# Reading the interface between a minibinder and an HPt domain-containing protein

The target, an HPt domain-containing protein: MSVHLDYSVLSTLQEVMEDEYPTLLDVFFKDSEQRLSQMRLALEPHGPDLETLSLNAHSFKGSSSNMGALRLSELCRELEERARQQQSAGLEELIGRIASEYATIRRLFDAERQFFVS

The starting minibinder, 71 residues long: HLTKKELIELLKWLLKNTIEHIDVVEPPKKQAEASKAGDAKERAKVSEAFISVLEKMKEKLKAKIKEVKAQ

Modelled complex:
Amino acid sequence: MSVHLDYSVLSTLQEVMEDEYPTLLDVFFKDSEQRLSQMRLALEPHGPDLETLSLNAHSFKGSSSNMGALRLSELCRELEERARQQQSAGLEELIGRIASEYATIRRLFDAERQFFVS
Amino acid sequence: HLTKKELIELLKWLLKNTIEHIDVVEPPKKQAEASKAGDAKERAKVSEAFISVLEKMKEKLKAKIKEVKAQ
Repeated sequence: MSVHLDYSVLSTLQEVMEDEYPTLLDVFFKDSEQRLSQMRLALEPHGPDLETLSLNAHSFKGSSSNMGALRLSELCRELEERARQQQSAGLEELIGRIASEYATIRRLFDAERQFFVS
Repeated sequence: HLTKKELIELLKWLLKNTIEHIDVVEPPKKQAEASKAGDAKERAKVSEAFISVLEKMKEKLKAKIKEVKAQ
């Protein structure tokens, strides 16, 4: 069954991190947005910087997996693999899908925080 | 609902990922010395903040695993 967020992972993180969970979310958001920015910059006019794509995709895959963002992590795995194999076709579209999935994840996390405040 | 065994496995998986992610996020010494690129400094600050939280998460995960095993 395909879900954006694995709530078993998130429930465990909330229990483990306690009052540090909001800080974990904030640093995850900042890191993710920097990774996306670096991925977009790697699509340079003279050709994609495949090494930068691979490194950012690898890290983003890991942090997404830690936060239970399974679909986002899978997309990052695909980008890492394509970059590692020097497959430059369709990279802009794949990065667009990563950005779209991240936007969905961000909205779900924001809703989660508002739910627990009420 | 996770069984005790499933919870321990998830906690160990998270701990392993956290340790590995700390290694990937840590700024190299060259980045700490390269002040010419403002973007590099800003990325290093974000990385430092993320590493700090990941280190706390690592210790809390170790403690939680010990607690669950003792139940």

The site was almost entirely helical. The target's Val9, Leu13, Val16, Met17, Leu24, Val27 and Phe28 offered a hydrophobic surface, accompanied by the acidic Glu15 and Glu20 and a polar group running from Lys30 to Gln38. Another stretch of the target, Leu55 to Asn66, included the small residues Ser59, Gly62 and Ser63. The binder met the site with two helices.

All structures and binding changes described here were computed by a model, and none was measured. Each candidate was made from, and compared with, the current lead, initially the starting design. Mutations always refer to the binder.

## Polar contacts on the two helices

The first candidate carried p.Lys56Glu on helix 2, where the lysine had formed a salt bridge with the target's Glu20. Relative to the current lead, predicted binding deteriorated, and the mutation was dropped. The glutamate still lay against Glu20, and the binder's Met57 lost contact with the target's Leu13. Turning an attraction into a repulsion between two acids was the likely cost.

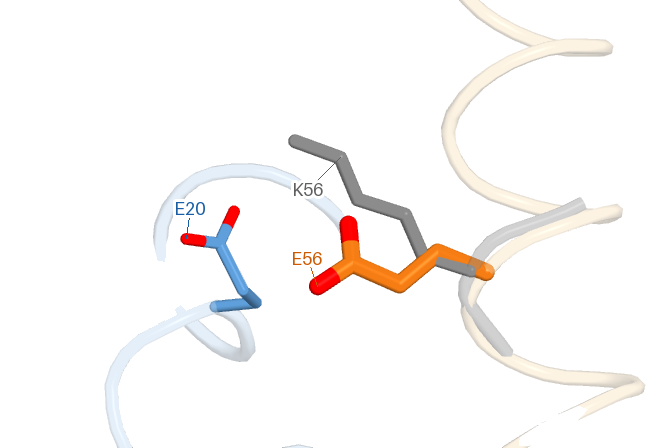
Close-up of p.Lys56Glu and the target's Glu20, with the old side chain gray, the new one orange and target residues blue. The close-ups each come from a single predicted structure, whose polar contacts are dashed; only those that persist from model to model count as bonds in the text.

On helix 1, p.His21Lys replaced a histidine that rested against the target's Ser63. I'd call it neutral for predicted binding, and the lead stayed. The lysine kept that contact and hydrogen-bonded to the side chain and backbone of the target's Ser59, but also approached the target's Arg35. Repulsion between the positive charges may have offset the new bonds.

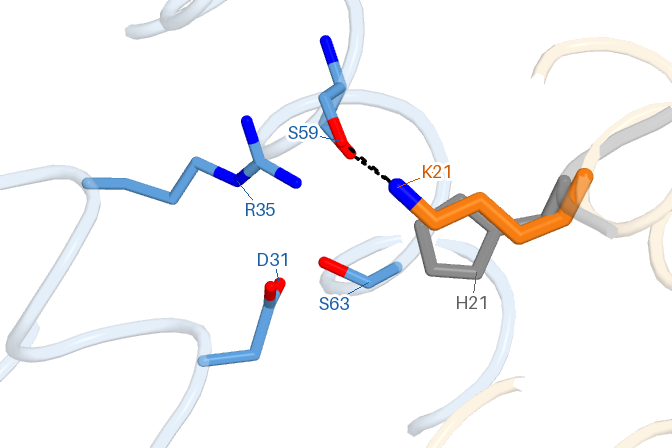
The p.His21Lys mutation among the target's Asp31, Arg35, Ser59 and Ser63.

The mutation p.Glu42Gln removed the charge from a helix 2 residue that only grazed the target's Gln34. Per the model, binding moved neither up nor down appreciably, so it was not kept. The glutamine hydrogen-bonded to the target's Glu51 and touched its Leu55. Elsewhere, hydrogen bonds appeared to the target's Ser59 and Arg35, while the binder's Arg43 and Val46 lost packing. These gains and losses apparently balanced.

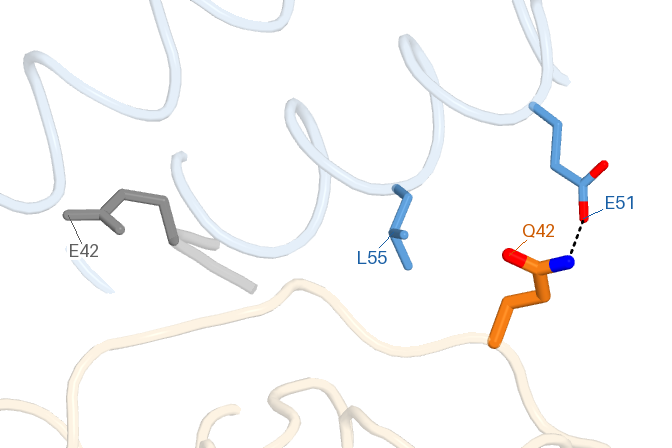
The p.Glu42Gln mutation beside the target's Glu51 and Leu55, with the old binder laid onto the new pose.

## The middle of the binding face

In p.Thr18His, a ring replaced a helix 1 threonine that had only brushed the target's Asn66. Here was the verdict on this variant: it was predicted to bind far worse, and was discarded. The model could not place it reliably, leaving no new contacts to interpret. Histidine may have been too bulky for the available space.

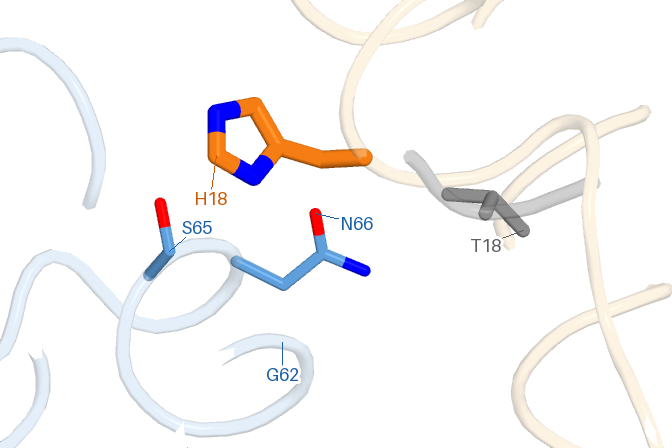
The p.Thr18His variant laid onto the earlier design's pose, near the target's Gly62, Ser65 and Asn66.

The candidate p.Phe50Arg changed a helix 2 phenylalanine that lay against the target's Val27, Phe28, Asp31 and Ser63. In the model it behaved as a severely compromised binder, and the lead stayed. No trustworthy bound arrangement emerged. Although Asp31 offered an opposite charge, a flexible, charged side chain was probably a poor substitute for an aromatic ring on this partly hydrophobic surface.

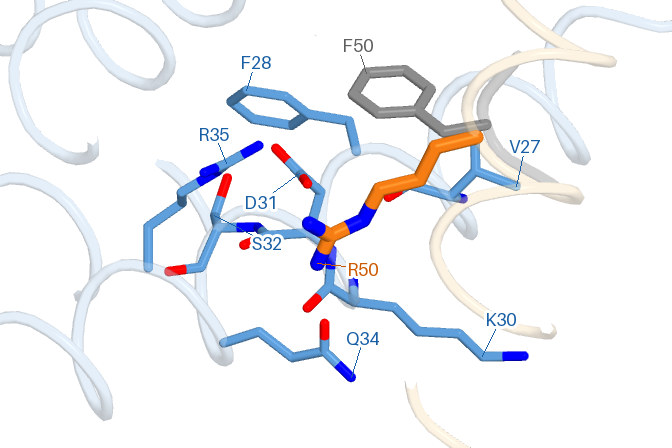
The p.Phe50Arg variant laid onto the earlier design's pose, with target residues including Val27, Phe28 and Asp31.

Further along helix 2, p.Met57Phe altered a methionine nestled among the target's Leu13, Met17 and Leu24. Put simply, the binder was predicted to stick less tightly, and the mutation was set aside. The ring touched the target's Leu13, Val16 and Met17 but missed Leu24, and the binder's Leu14 lost its contact with Leu13. A flexible methionine probably fitted this patch better than a rigid ring, although both are hydrophobic.

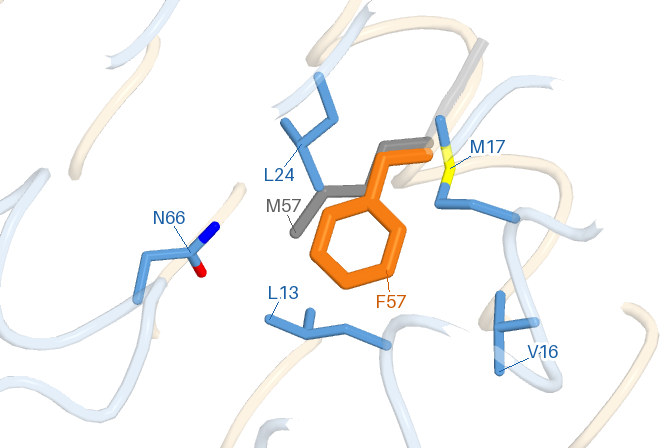
The p.Met57Phe mutation with the target's Leu13, Val16, Met17, Leu24 and Asn66.

## Around the target's Asp31 and Ser63

The mutation p.Val46Asn put an amide on helix 2, where valine had contacted the target's Lys30, Asp31 and Gln34. Relative to the current lead, computed binding persisted essentially unchanged, and valine was retained. The asparagine kept the Lys30 contact and hydrogen-bonded to Gln34, but no longer touched Asp31. These polar surroundings seemed to accept either kind of side chain.

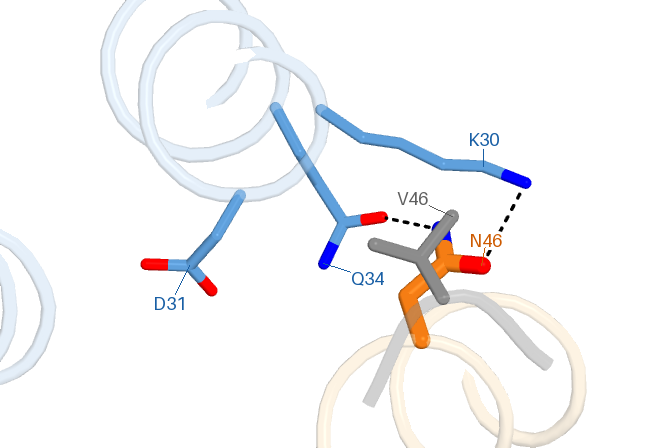
The p.Val46Asn mutation facing the target's Lys30, Asp31 and Gln34.

With p.His21Ser, a small side chain replaced the helix 1 histidine next to the target's Ser63. I'd call this one a draw in predicted binding, and it was not carried forward. The serine hydrogen-bonded to the backbone of the target's Gly62. Along the helix, the binder's Trp13 and Asn17 gained contacts, and its Leu10 shifted from the target's Val9 to Ser8. Since histidine, lysine and serine fared alike, position 21 appeared permissive.

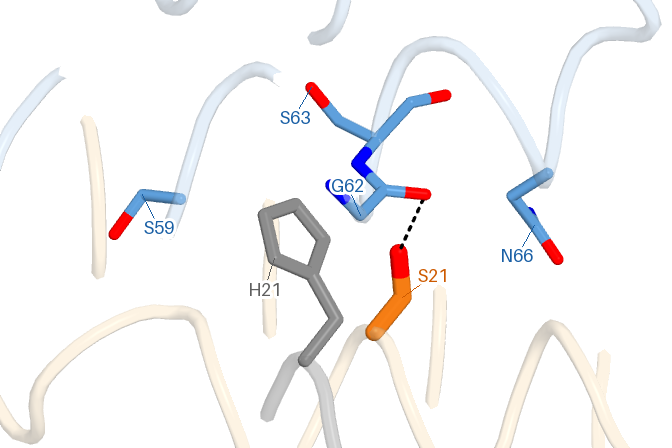
The p.His21Ser mutation near the target's Ser59, Gly62, Ser63 and Asn66.

The candidate p.Phe50Tyr added a hydroxyl to the helix 2 ring that met the target's Val27, Phe28, Asp31 and Ser63. Per the model, binding moved upward, and this became the current lead. Tyrosine kept those contacts except Phe28. Unlike arginine, it preserved the aromatic ring, and its polar tip may have suited Asp31 and Ser63. No new hydrogen bond was seen, however, so the contacts did not settle the reason.

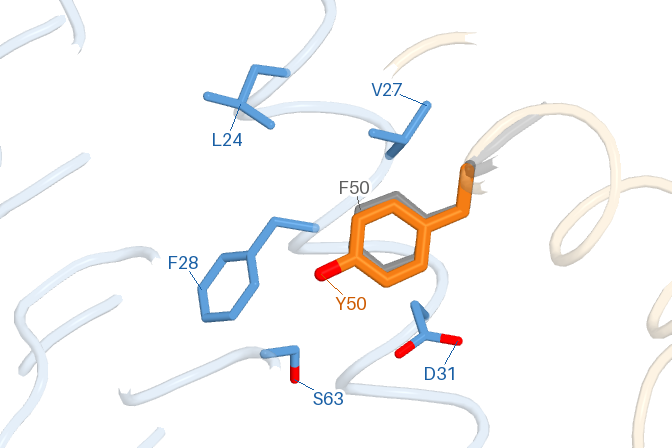
The p.Phe50Tyr mutation with the target's Leu24, Val27, Phe28, Asp31 and Ser63.

On the lead carrying Tyr50, p.Leu54Gly removed a helix 2 side chain that had only a glancing contact with the target's Asn66. The upshot for this variant was far worse predicted binding, and it was rejected. The model found no dependable placement for it. Glycine tends to destabilize helices, and losing leucine can leave a cavity, so the damage may have been to the binder's own fold.

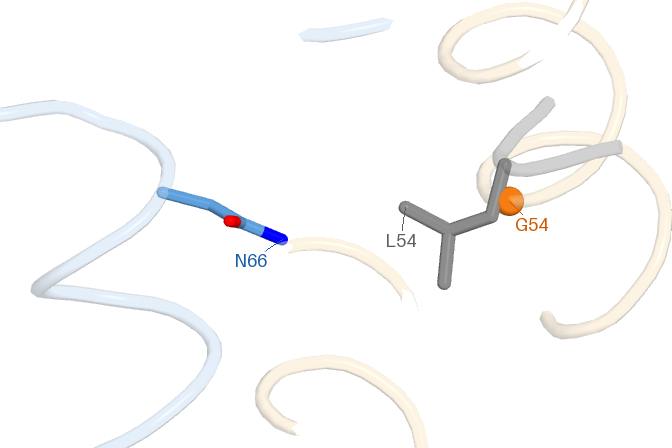
The p.Leu54Gly variant laid onto the earlier design's pose, beside the target's Asn66.

## Toward either end of helix 1

The mutation p.Leu10Gln replaced a leucine resting on the target's Val9 and Thr12. The variant behaved in the model as roughly equivalent to the current lead, which stayed. Glutamine still touched Val9 and formed hydrogen bonds with the target's Ser8 and Thr12. Such bonds replace ones that polar groups already make with water, which may explain the lack of a net gain.

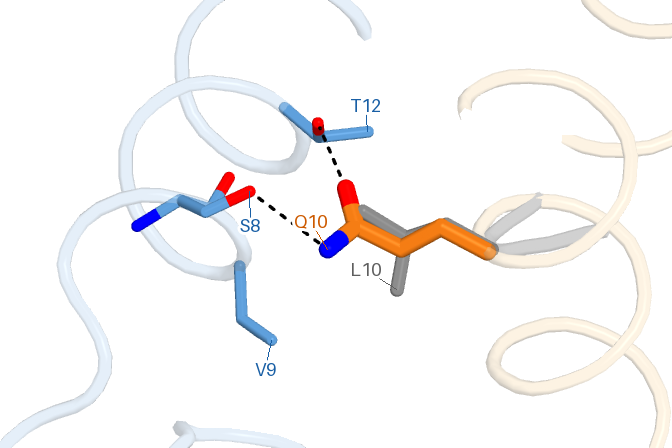
The p.Leu10Gln mutation against the target's Ser8, Val9 and Thr12.

In p.Pro28Leu, leucine replaced a proline that had no consistent contact with the target. Put simply, the binder was predicted to stick far more tightly, and this candidate became the current lead, with Tyr50 retained. The leucine only skimmed the target's Arg35, Leu55 and Ser59, while the binder's Val53 exchanged the target's Val27 for Thr23. Those changes hardly explained so large a gain. Proline lacks the backbone NH needed for helical hydrogen bonding, so replacing it may have steadied helix 1.

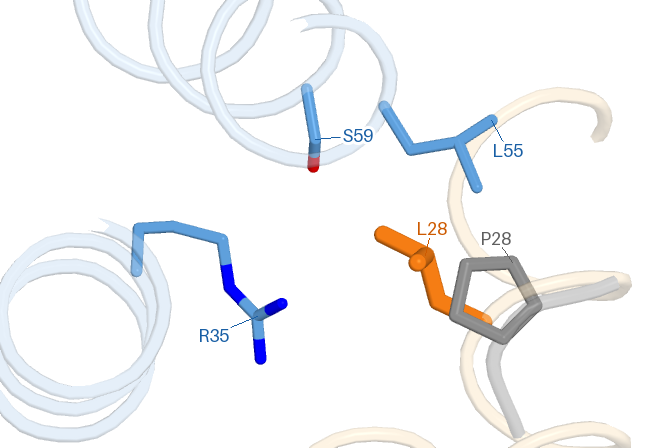
The p.Pro28Leu mutation near the target's Arg35, Leu55 and Ser59.

## Helix 2 over the target's Val16 and Met17

On the lead carrying Leu28 and Tyr50, p.Lys60Leu changed a lysine that lay across the target's Val16 and Met17. Relative to that lead, predicted binding held about steady, and lysine stayed. Leucine kept only the Met17 contact, while the binder's Val53 regained the target's Val27. The lysine's hydrocarbon stem may already have supplied what packing was useful here.

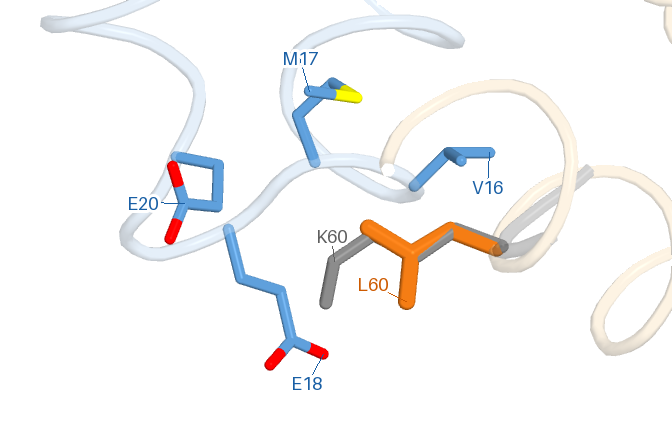
The p.Lys60Leu mutation with the target's Val16, Met17, Glu18 and Glu20.

Next door, p.Leu61Asp put an acid in place of a leucine that touched the target's Val16. I'd call it a heavy loser for predicted binding, and it was dropped. The complex could not be modelled with confidence. Burying a charge against valine would be costly, and aspartate also supports helices less well than leucine, so either effect could have contributed.

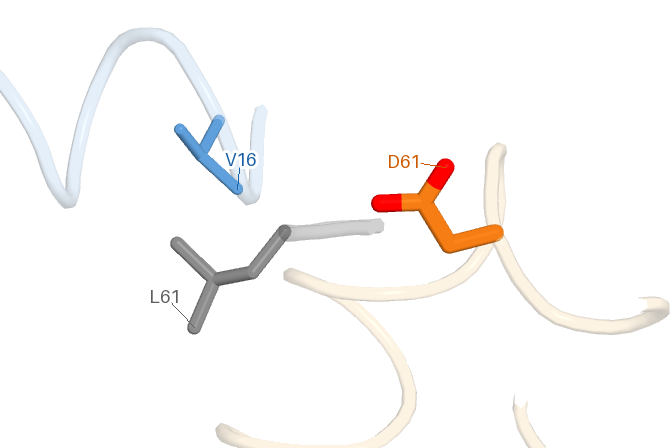
The p.Leu61Asp variant laid onto the earlier design's pose, beside the target's Val16.

The candidate p.Lys64Thr replaced a lysine that contacted the target's Glu15 and Val16, forming a salt bridge with the former. Per the model, binding showed no real movement either way, and the lead stayed. Threonine kept the Val16 contact but lost Glu15. This salt bridge seemed to contribute little, perhaps because water screened it.

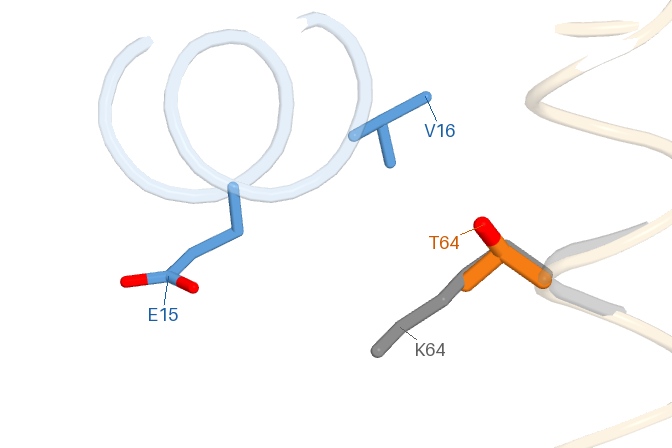
The p.Lys64Thr mutation next to the target's Glu15 and Val16.

With p.Lys60Asn, a short amide replaced the lysine spanning the target's Val16 and Met17. Here was how the variant came out: it was expected to bind about the same, and was not adopted. Asparagine touched Val16 and hydrogen-bonded to its backbone. The binder's Leu10 gained the target's Ser8, but its Val53 and Met57 lost the target's Thr23 and Leu24, respectively. Position 60 thus appeared to accept charged, hydrophobic and neutral polar residues.

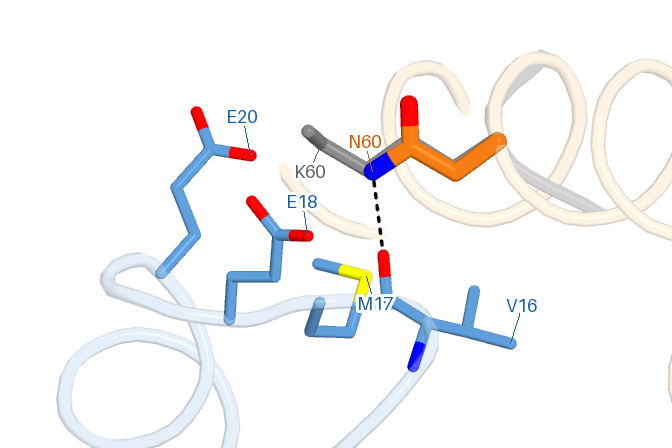
The p.Lys60Asn mutation with the target's Val16, Met17, Glu18 and Glu20.

The mutation p.Val53Leu lengthened a side chain that sat against the target's Thr23 and Leu24. The variant behaved as a predicted equal of the current lead and was not kept. Leucine held those contacts and also reached the target's Met17 and Val27, while the binder's Leu10 picked up the target's Ser8. The contacts did not explain why broader packing brought no benefit.

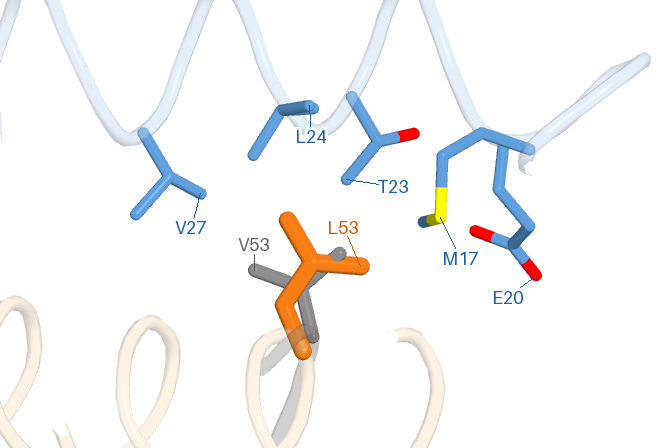
The p.Val53Leu mutation among the target's Met17, Glu20, Thr23, Leu24 and Val27.

## The interface as a whole

The best design was p.Pro28Leu/p.Phe50Tyr, which had a confidently modelled interface and was predicted to bind far better than the start.

Its sequence: HLTKKELIELLKWLLKNTIEHIDVVEPLKKQAEASKAGDAKERAKVSEAYISVLEKMKEKLKAKIKEVKAQ

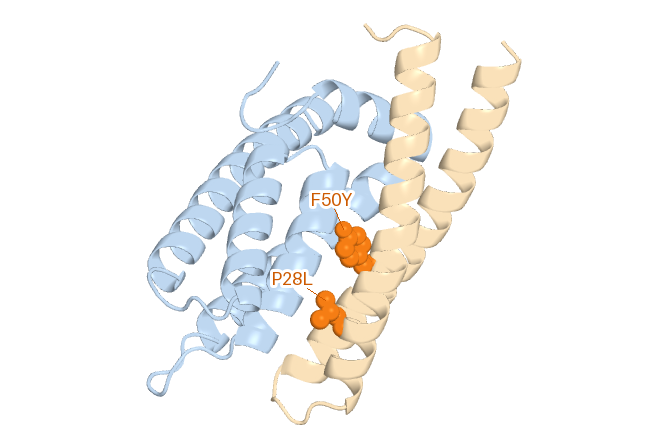
The final complex, with the target pale blue, the binder pale orange and the side chains that differ from the start as orange spheres.

The predictions favored a binder that covered the target's hydrophobic surface with well-fitted side chains from helix 2. That meant an aromatic ring at binder position 50, preferably tyrosine, a flexible methionine over phenylalanine at 57, and a nonpolar leucine at 61. They also favored lysine over glutamate at 56, opposite the target's Glu20. The binder's Leu11, Leu14, Val24 and Arg43 added contacts but were never varied.

Positions with little target contact mattered too, probably through helix stability and fit: the model preferred leucine to proline at binder position 28, leucine to glycine at 54, and threonine to histidine at 18. Binder positions 10, 21, 42, 46, 53, 60 and 64 tolerated the substitutions tried, and extra hydrogen bonds or packing there brought no clear predicted gain. The predictions argued against helix-breaking residues, charges at 50 or 61, bulky rings at 18 or 57, and an acid at 56 facing the target's Glu20.